# Shaping an antibody against a thioredoxin-like domain

Our target is a thioredoxin-like fold domain-containing protein from a marine sediment metagenome, possibly just one domain of it. The site we will look at is mostly loops, bordered by a little helix and strand.

The target sequence: MKPNKVSITIISIPDCPPCDKLKIIIDDLLANNKFLKKYVTEVSIKRFSKKHNEFPVFQIYNNETGNLVYEVIGCYGQATVFWKLIKWIMPNGK

Our starting antibody Fv: VH: EVQLAESGGGLVQPGGSLRLSCAASGFDFGNQTIHWVRQVTGNGLEWVSTIWWMSFTTYSDSVKGRFTVSRENAKNALFLQINGLRAGDTAVYYCARFFVRNGEVLRLWGRGTLVTVSS VL: DIQMTQSPSSLSASLGDRVTITCRASQTTDFGVNWYQQKPGKAPKLLIYGDDDLPIGVPSRFSGSGSGTDFTLTISSLQPEDFATYYCQQGTRSPLKTFGQGTRLEIK

Modelled complex:
Amino acid sequence: MKPNKVSITIISIPDCPPCDKLKIIIDDLLANNKFLKKYVTEVSIKRFSKKHNEFPVFQIYNNETGNLVYEVIGCYGQATVFWKLIKWIMPNGK
Amino acid sequence: EVQLAESGGGLVQPGGSLRLSCAASGFDFGNQTIHWVRQVTGNGLEWVSTIWWMSFTTYSDSVKGRFTVSRENAKNALFLQINGLRAGDTAVYYCARFFVRNGEVLRLWGRGTLVTVSS
Amino acid sequence: DIQMTQSPSSLSASLGDRVTITCRASQTTDFGVNWYQQKPGKAPKLLIYGDDDLPIGVPSRFSGSGSGTDFTLTISSLQPEDFATYYCQQGTRSPLKTFGQGTRLEIK
């Protein structure tokens, strides 16, 4: 099974502690895992739109298709973020 | 039907304390972001505090160090501990959730609970 | 923090009148302003979000507009149920930090 390259988007607002925490979790994962660093090619922080009312929003895109493959509202612990990234880098390959 | 309900208000002397509650029905608080907002009778609304995902908390400058918000998921409730109360803290206290359901922007407020600080 | 200043602080108007309430932010807001209606003894109700969007169930006589630091709420034809206090709020979705001081609308 060929790994997918993915991009992460965090939709955030100013003065949002869990938005900041999610960014820190992702940066730490990428700094300490060479596999994730290879396959997570972009981490973007984007401003919210009128339709976003809870934050952060954590998104994973598949780079080949350009499709949004995962979206969740909230901030989760490092282990959860790690396994979601693995799931979409290596679907059915675990 | 989703609802919020505040309780625990009452009459208190200056310097006193109260513990306000916000209970949810029709949904689980879980890690949801919830706000406390207060209103002095005949005056405007003032943001008090927010409890965020992972139970991060933020407070307005007027209440920092005196107020503490906490979450008890087993009770599906939030609490606002309000200490060192002053006359300026007399207000109706609301808890509120701002969210989207089925594409619809919703601003859910409770009915409020009155805190009166006697002079 | 952004300061929100409403004007007028109160006004009286007749049924059928067009009413305009203004809100000024001390600096540019990221997503405009929200407007709330509050009737005595009730919690605030969202009327307008993001300057000009109406939630489902809000009558079309309500509209919002504005840009930069100056925003308006307009009621095109005042109805008896529109007696209330109206608040603007900076449009940053969460946390909601600053509200205007309110405008009390009385019906003659």
């Amino acid at each position: 099974m060929k790994p997918n390259k993915v991009s992460i988007t965090i939709i955030s607002i100013p003065d949002c502690p869990p938005c900041d925490k999610l960014k820190i979790i992702i940066d730490d994962l990428l700094a300490n895992n060479k596999f994730l660093k290879k396959y997570v090619t972009e981490v973007s922080i984007k401003r919210f739109s009128k339709k976003h009312n809870e934050f952060p929003v954590f998104q994973i895109y598949n780079n080949e298709t350009g499709n949004l493959v995962y979206e969740v509202i909230g901030c989760y612990g490092q282990a959860t973020v790690f396994w979601k990234l693995i799931k979409w880098i290596m679907p059915n390959g675990k | 039907e989703v609802q919020l309900a505040e309780s625990g208000g009452g009459l208190v002397q200056p310097g006193g304390s109260l513990r306000l509650s916000c209970a949810a029905s029709g949904f689980d608080f879980g890690n949801q972001t919830i706000h406390w907002v207060r209103q002095v009778t005949g005056n405007g609304l003032e943001w008090v505090s927010t409890i965020w995902w992972m139970s991060f908390t933020t407070y307005s400058d007027s209440v920092k160090g005196r107020f503490t918000v906490s979450r008890e998921n087993a009770k599906n409730a939030l609490f606002l501990q309000i200490n060192g109360l002053r006359a300026g803290d007399t207000a109706v206290y609301y808890c509120a959730r701002f969210f989207v359901r089925n594409g619809e922007v919703l601003r859910l407020w409770g009915r409020g609970t009155l805190v009166t600080v006697s002079s | 923090d952004i300061q929100m200043t409403q004007s007028p602080s109160s006004l009286s108007a007749s049924l059928g009148d067009r009413v305009t309430i203004t809100c000024r932010a001390s600096q540019t807001t990221d997503f405009g302003v929200n407007w709330y209606q509050q009737k005595p003894g009730k919690a605030p109700k969202l009327l307008i979000y993001g300057d000009d969007d109406l939630p489902i169930g809000v009558p079309s006589r309500f509209s919002g507009s504005g840009s930069g630091t100056d925003f308006t709420l307009t009621i095109s034809s005042l109805q008896p149920e529109d007696f209330a206090t109206y608040y603007c709020q900076q449009g940053t979705r969460s946390p909601l930090k600053t509200f205007g001081q309110g405008t009390r609308l009385e019906i003659k």

Numbering runs sequentially along each chain. Antibody residues carry HC or LC, for heavy or light chain, and unmarked residues are the target's. Every structure and outcome here is computed, and only experiments could confirm them. Each round is compared with the parent, our best design so far.

## HC Q32R + LC F31Y

We begin with HC Gln32, which grazes Glu54, and LC Phe31, which rests against Phe48 and Ser49. The predicted effect is positive, and this becomes the parent. The arginine still only grazes Glu54, and the tyrosine keeps just Phe48, so the contacts don't explain the gain.

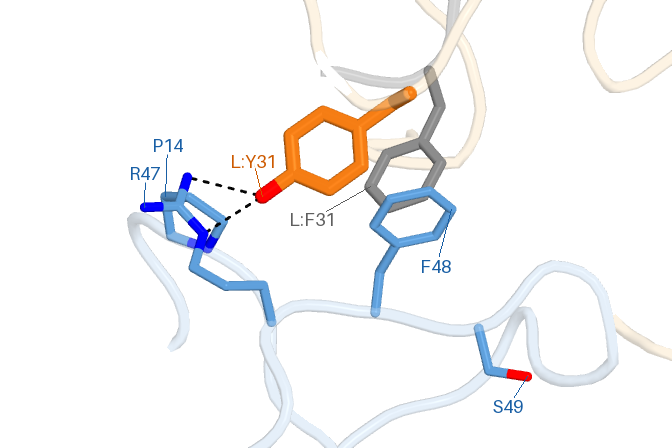
LC F31Y near Pro14, Arg47, Phe48 and Ser49, with the old side chain gray, the new one orange and target residues blue. Throughout, dashed lines are the polar contacts of just the one model drawn; the discussion ignores those that don't recur across predictions.

## HC T33V + LC Y31F + LC D53N

HC Thr33 brushes Glu54 and Phe55, LC Tyr31 lies against Phe48, and LC Asp53 forms a salt bridge with Lys50. Here the predicted effect is negative, so the parent stays. No reliable pose emerges. Two hydroxyls and a charge disappear together, and any could matter.

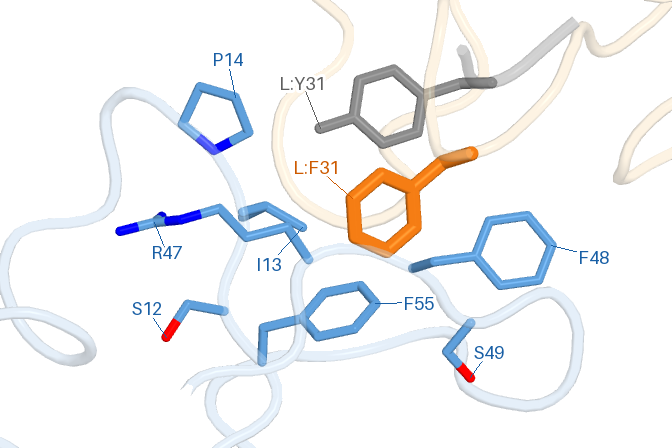
LC Y31F near Ser12, Ile13, Pro14, Arg47, Phe48 and Phe55.

## HC R107Y

HC Arg107 hydrogen-bonds to Asn53. Replacing it has a positive predicted effect, and we keep the tyrosine. It retains the bond and adds packing against Asn53, probably the advantage of a ring with a polar tip. Nearby, Glu54 loses HC Phe99 but gains hydrogen bonds with HC Thr33 and HC Trp53.

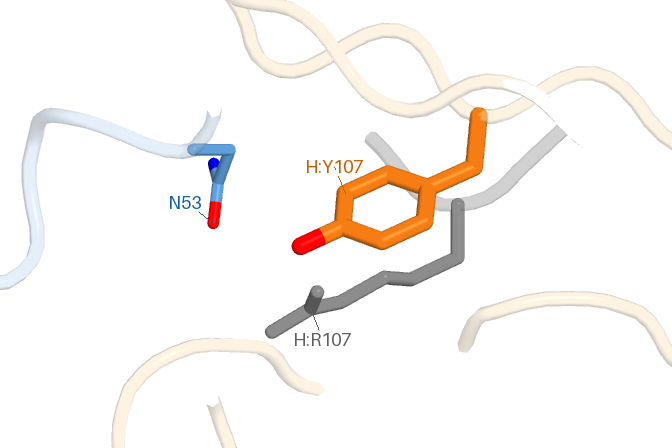
HC R107Y beside Asn53.

## HC F56N + HC R97K + LC Y31N

HC Phe56 covers Pro17, Pro18 and Lys21, while HC Arg97 skims Glu54. LC Tyr31 now meets Pro14, Arg47 and Phe48, hydrogen-bonding to Arg47. The predicted effect is strongly negative, and we discard the set. The antibody cannot be placed with confidence, plausibly because small amides cannot replace two broad rings.

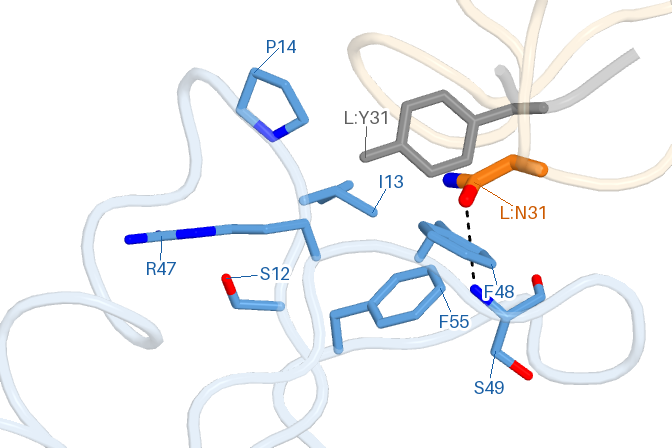
LC Y31N near Ser12, Ile13, Pro14, Arg47, Phe48 and Phe55.

## HC T58E + LC D30S

HC Thr58 sits against Pro17, and LC Asp30 lightly touches Arg47. This pair's predicted effect is negative, and the parent stands. Both contacts persist, but the pose shifts, and HC Trp53 loses Pro18 and its hydrogen bond to Glu54. Perhaps glutamate is unwelcome near the acidic Asp15, or Arg47 misses its negative neighbor.

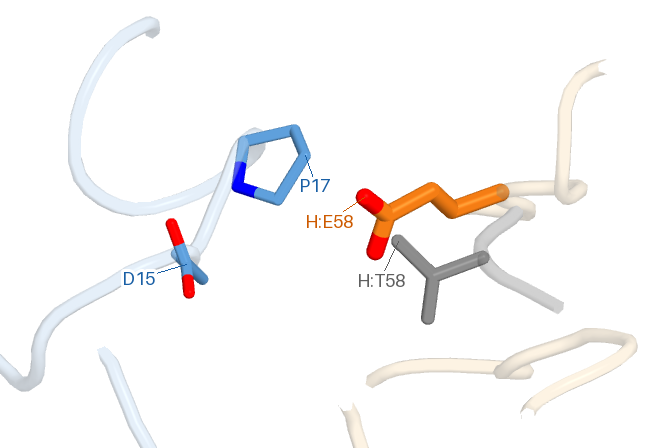
HC T58E with Asp15 and Pro17.

## LC G50L + LC S94P

LC Gly50 just reaches Lys50, and LC Ser94 hydrogen-bonds to Asp15. We get a negative predicted effect and keep neither substitution. In a shifted pose, leucine meets Lys50, while proline takes over Ile13 and Phe55 from LC Thr92. The added packing may not repay the lost serine bond.

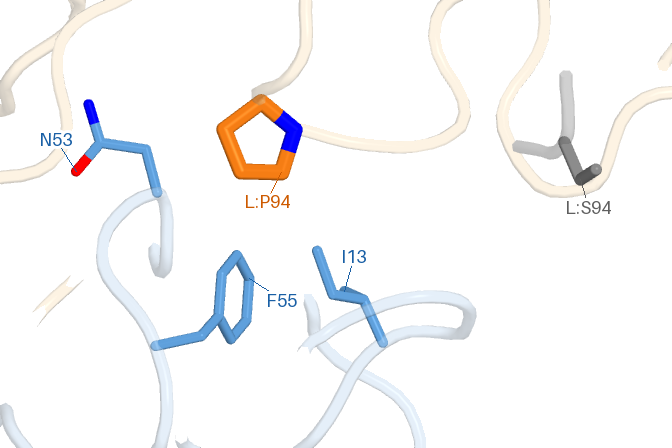
LC S94P with Ile13, Asn53 and Phe55, the old binder overlaid on the new pose.

## LC D30S + LC G50D

LC Asp30 and LC Gly50 have only glancing contact with Arg47 and Lys50, respectively. The predicted effect is sharply negative, leaving the parent in place. Serine brushes Arg47 and Phe48, and the new aspartate presses against Lys50 without a salt bridge. Perhaps LC position 50 needs to stay small, though LC D30S also featured in an earlier setback.

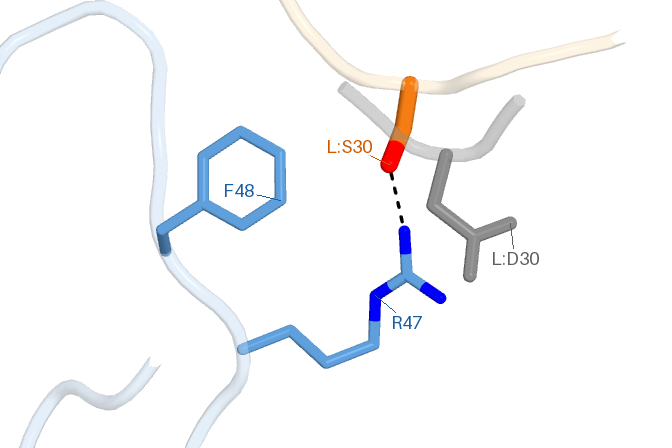
LC D30S beside Arg47 and Phe48.

## HC F98Y + LC T92G + LC R93E

HC Phe98 skims Asn53 and Glu54, LC Thr92 lies against Ile13 and Phe55, and LC Arg93 currently has no stable partner. Together, the substitutions have a positive predicted effect and give us a new parent. Tyrosine settles against Asn53 and Glu54, and HC Met54 gains Lys21 and Tyr76. That packing may outweigh the glycine's weaker contact and the glutamate's like charge near Asp15.

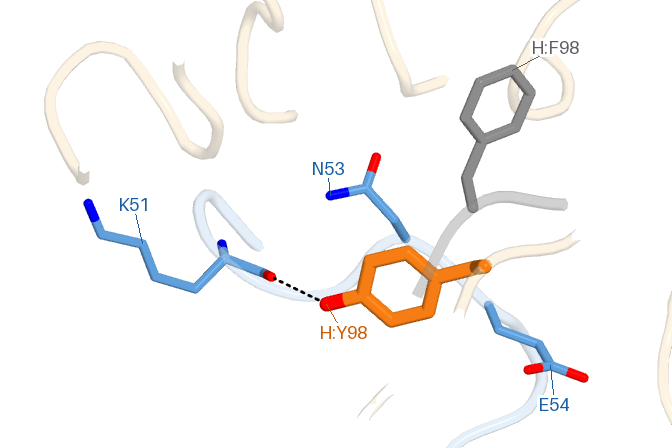
HC F98Y with Lys51, Asn53 and Glu54.

## HC D28T + HC I34V + LC K97R

None of HC Asp28, HC Ile34 and LC Lys97 touches the target consistently. The predicted effect is positive, and all three substitutions carry forward. Only the arginine makes contact, forming a salt bridge with Asp15, while HC Tyr107 loses contacts with Asn53. Arginine's longer reach is a plausible explanation, though we haven't isolated it.

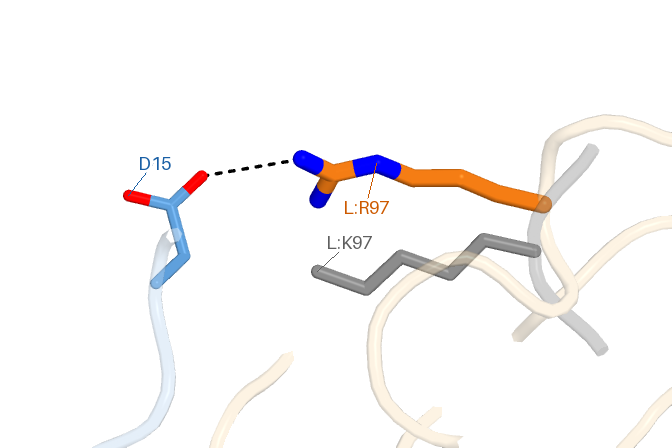
LC K97R beside Asp15.

## HC F56D + HC Y98R

HC Phe56 covers Pro17, Pro18 and Lys21, and HC Tyr98 lies against Asn53 and Glu54. We see a large negative predicted effect and stay with the parent. Aspartate does pair with Lys21, and arginine bonds to the Ser49 and His52 backbones. But the pose shifts, and Glu54 loses its salt bridge with HC Arg32 and its bond with HC Trp53. New polar contacts seem poor compensation for two rings.

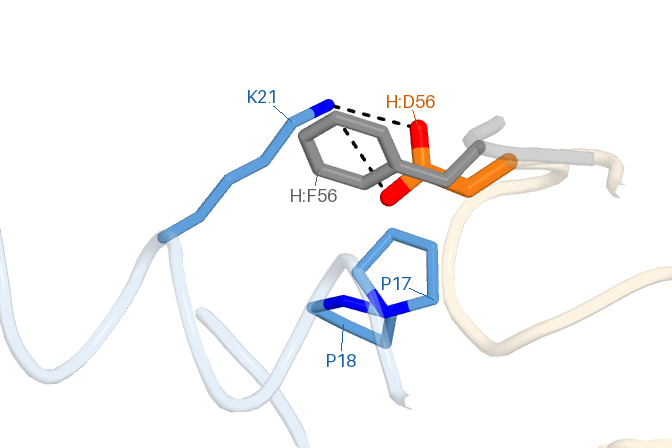
HC F56D with Pro17, Pro18 and Lys21.

## LC G91T

LC Gly91 makes faint contact with Asn53. The predicted effect is essentially neutral, so we retain glycine. Threonine's contact is just as faint, suggesting room for a small side chain but little to gain.

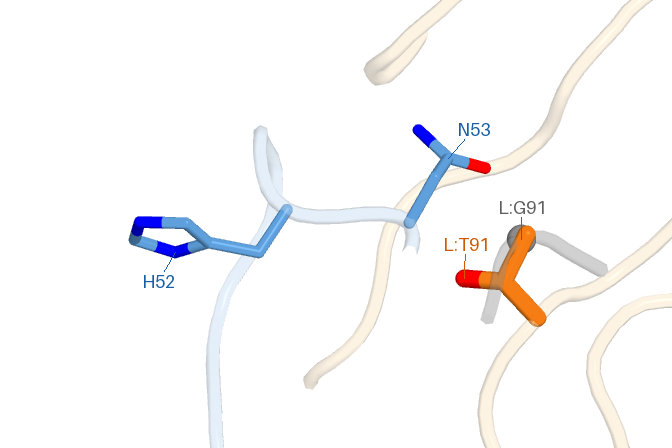
LC G91T near His52 and Asn53.

## LC G91E + LC P95L

LC Gly91 brushes Asn53, as LC Pro95 does Ile13. This time the predicted effect is strongly negative, and the pair is dropped. We get no trustworthy pose. Glutamate may be too large or too charged here, or the loop may need proline's rigidity.

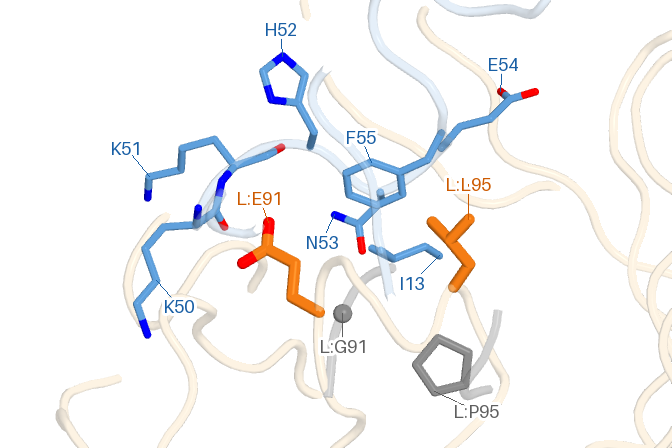
LC G91E + LC P95L overlaid on the parent's pose, near Ile13 and the stretch from Lys50 to Phe55.

## LC D51G + LC R97K

LC Asp51 and LC Arg97 form salt bridges with Lys50 and Asp15, respectively. Changing both has a negative predicted effect, so the parent remains. Glycine loses touch with the target, and lysine only grazes Asp15. LC Asp52 picks up Lys50, but apparently cannot make up for both bridges.

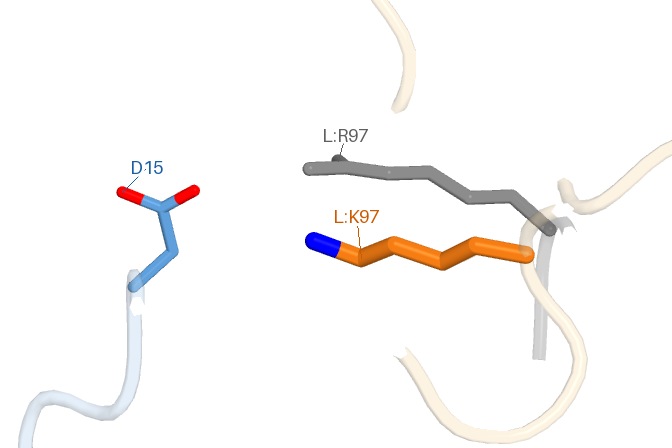
LC R97K beside Asp15.

## HC R97Y + HC Y98R + LC G92T

HC Arg97 skims Glu54, HC Tyr98 rests on Asn53 and Glu54, and LC Gly92 has no lasting contact. The predicted effect is heavily negative, and nothing carries forward. Arginine bonds to the His52 backbone, the pose moves, and HC Arg32 loses its bridge to Glu54. Both variants containing HC Y98R show this pattern, which makes it a suspect.

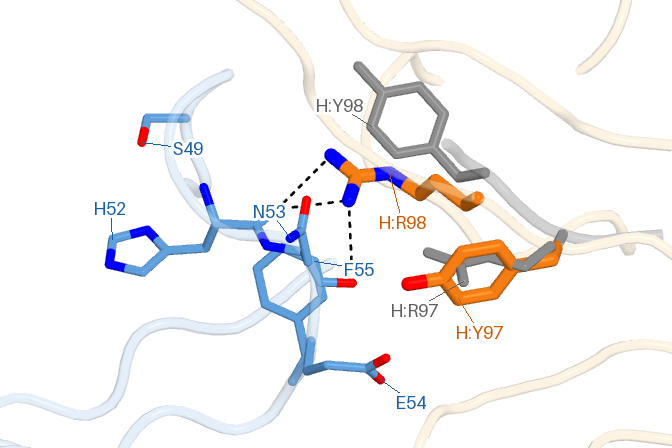
HC R97Y + HC Y98R with Ser49 and His52 through Phe55, the old binder overlaid on the new pose.

## HC Y98F + LC G92V

Again we start from HC Tyr98 against Asn53 and Glu54, with LC Gly92 unengaged. The predicted effect is about neutral, and the parent is unchanged. Phenylalanine keeps only Asn53, while valine gains Ile13. Either the hydroxyl matters little, or the two changes cancel.

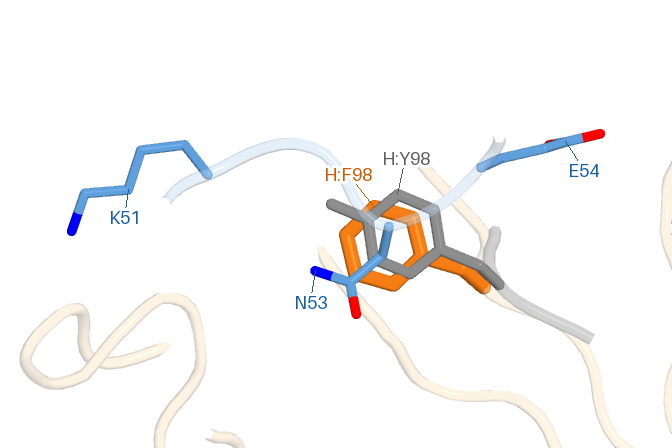
HC Y98F with Lys51, Asn53 and Glu54.

## HC W52S + LC Y31F + LC G91T

HC Trp52 spans Ile13, Cys16, Pro17 and Pro18. LC Tyr31 now nestles between the Ser12–Pro14 and Arg47–Phe55 loops, hydrogen-bonding to the Ser12 and Arg47 backbones, and LC Gly91 brushes Asn53. The predicted effect is very negative, and we set these aside. No dependable pose remains. Since LC G91T alone was neutral, the lost tryptophan ring or tyrosine hydroxyl is the likelier cause.

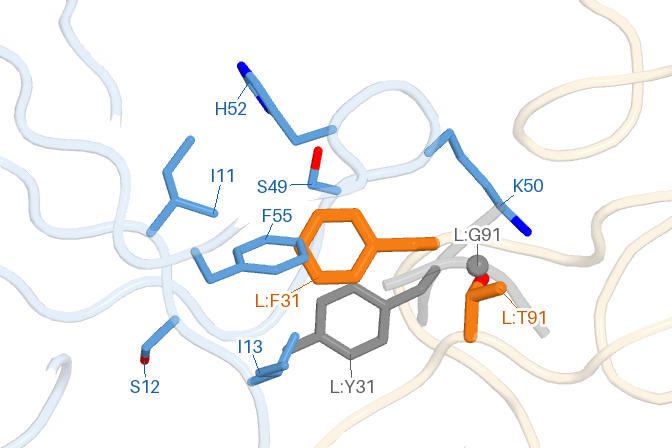
LC Y31F + LC G91T overlaid on the parent's pose, near Ser12, Ile13, Ser49, Lys50, His52 and Phe55.

## HC T33H

HC Thr33 fits against Glu54 and makes a backbone hydrogen bond to it. This one substitution has a large negative predicted effect, so threonine stays. Histidine still touches Glu54, but the bond is gone, and HC Trp53 loses Ile73. The ring probably crowds a tight space.

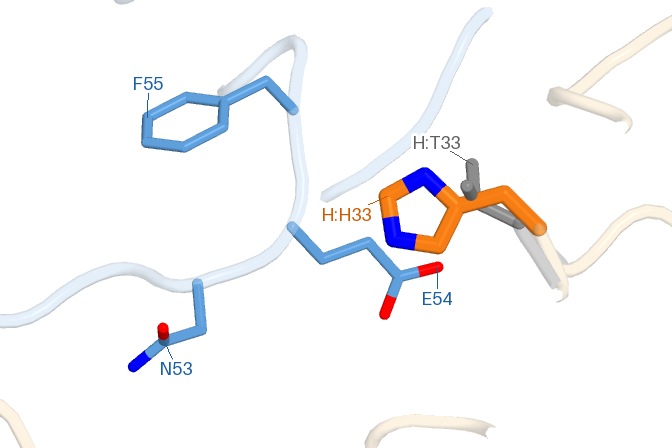
HC T33H with Asn53, Glu54 and Phe55.

## LC D51A

LC Asp51 lies along Lys50 and pairs with its charge. The predicted effect is negative, and we keep aspartate. Alanine makes no stable contact. LC Asp52 and LC Asp53 take up Lys50, but backbone bonds to Ser49 and Ser12 are lost, as with glycine here. This aspartate seems to help position the neighboring light-chain loop.

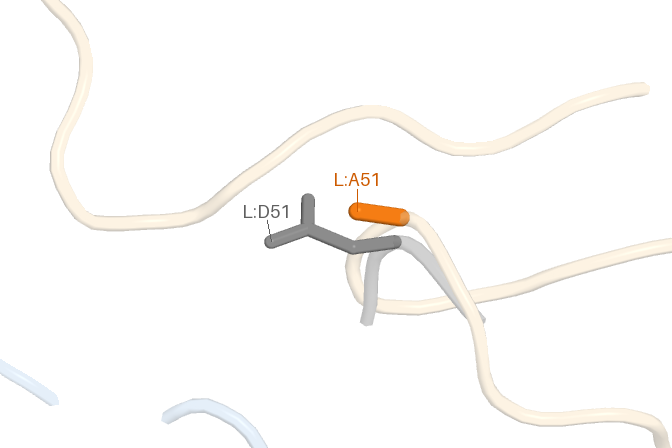
LC D51A, with the old binder overlaid on the new pose and no target residue close enough to draw.

## What this target wants

Our best design combines HC D28T + Q32R + I34V + F98Y + R107Y with LC F31Y + T92G + R93E + K97R. It is predicted to be far better than the start, with a confidently modelled interface.

Its sequence: VH: EVQLAESGGGLVQPGGSLRLSCAASGFTFGNRTVHWVRQVTGNGLEWVSTIWWMSFTTYSDSVKGRFTVSRENAKNALFLQINGLRAGDTAVYYCARYFVRNGEVLYLWGRGTLVTVSS VL: DIQMTQSPSSLSASLGDRVTITCRASQTTDYGVNWYQQKPGKAPKLLIYGDDDLPIGVPSRFSGSGSGTDFTLTISSLQPEDFATYYCQQGGESPLRTFGQGTRLEIK

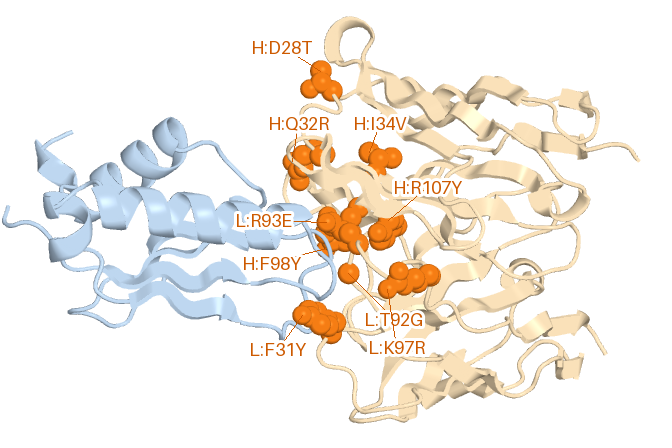
The final complex, with the target pale blue, the binder pale orange and side chains that differ from the start as orange spheres.

So what do the predictions favor? First, broad nonpolar side chains: HC Trp52, HC Trp53 and HC Phe56 around Pro17 and Pro18, with HC Met54 against Cys75 and Tyr76. They also favor tyrosine at LC 31, combining packing with backbone hydrogen bonds, an aromatic ring at HC 98, and tyrosine over arginine at HC 107.

Second, well-placed charges: LC Asp51 for Lys50, LC Asp52 and LC Asp53 for Lys51, LC Arg97 for Asp15, and HC Arg32 for Glu54, with a compact threonine at HC 33.

The clearest warnings, from single substitutions, are against histidine at HC 33 and removing the acid at LC 51. More tentatively, the predictions advise against enlarging LC Gly50 or trading interface rings for small or charged side chains, even when that buys a new salt bridge.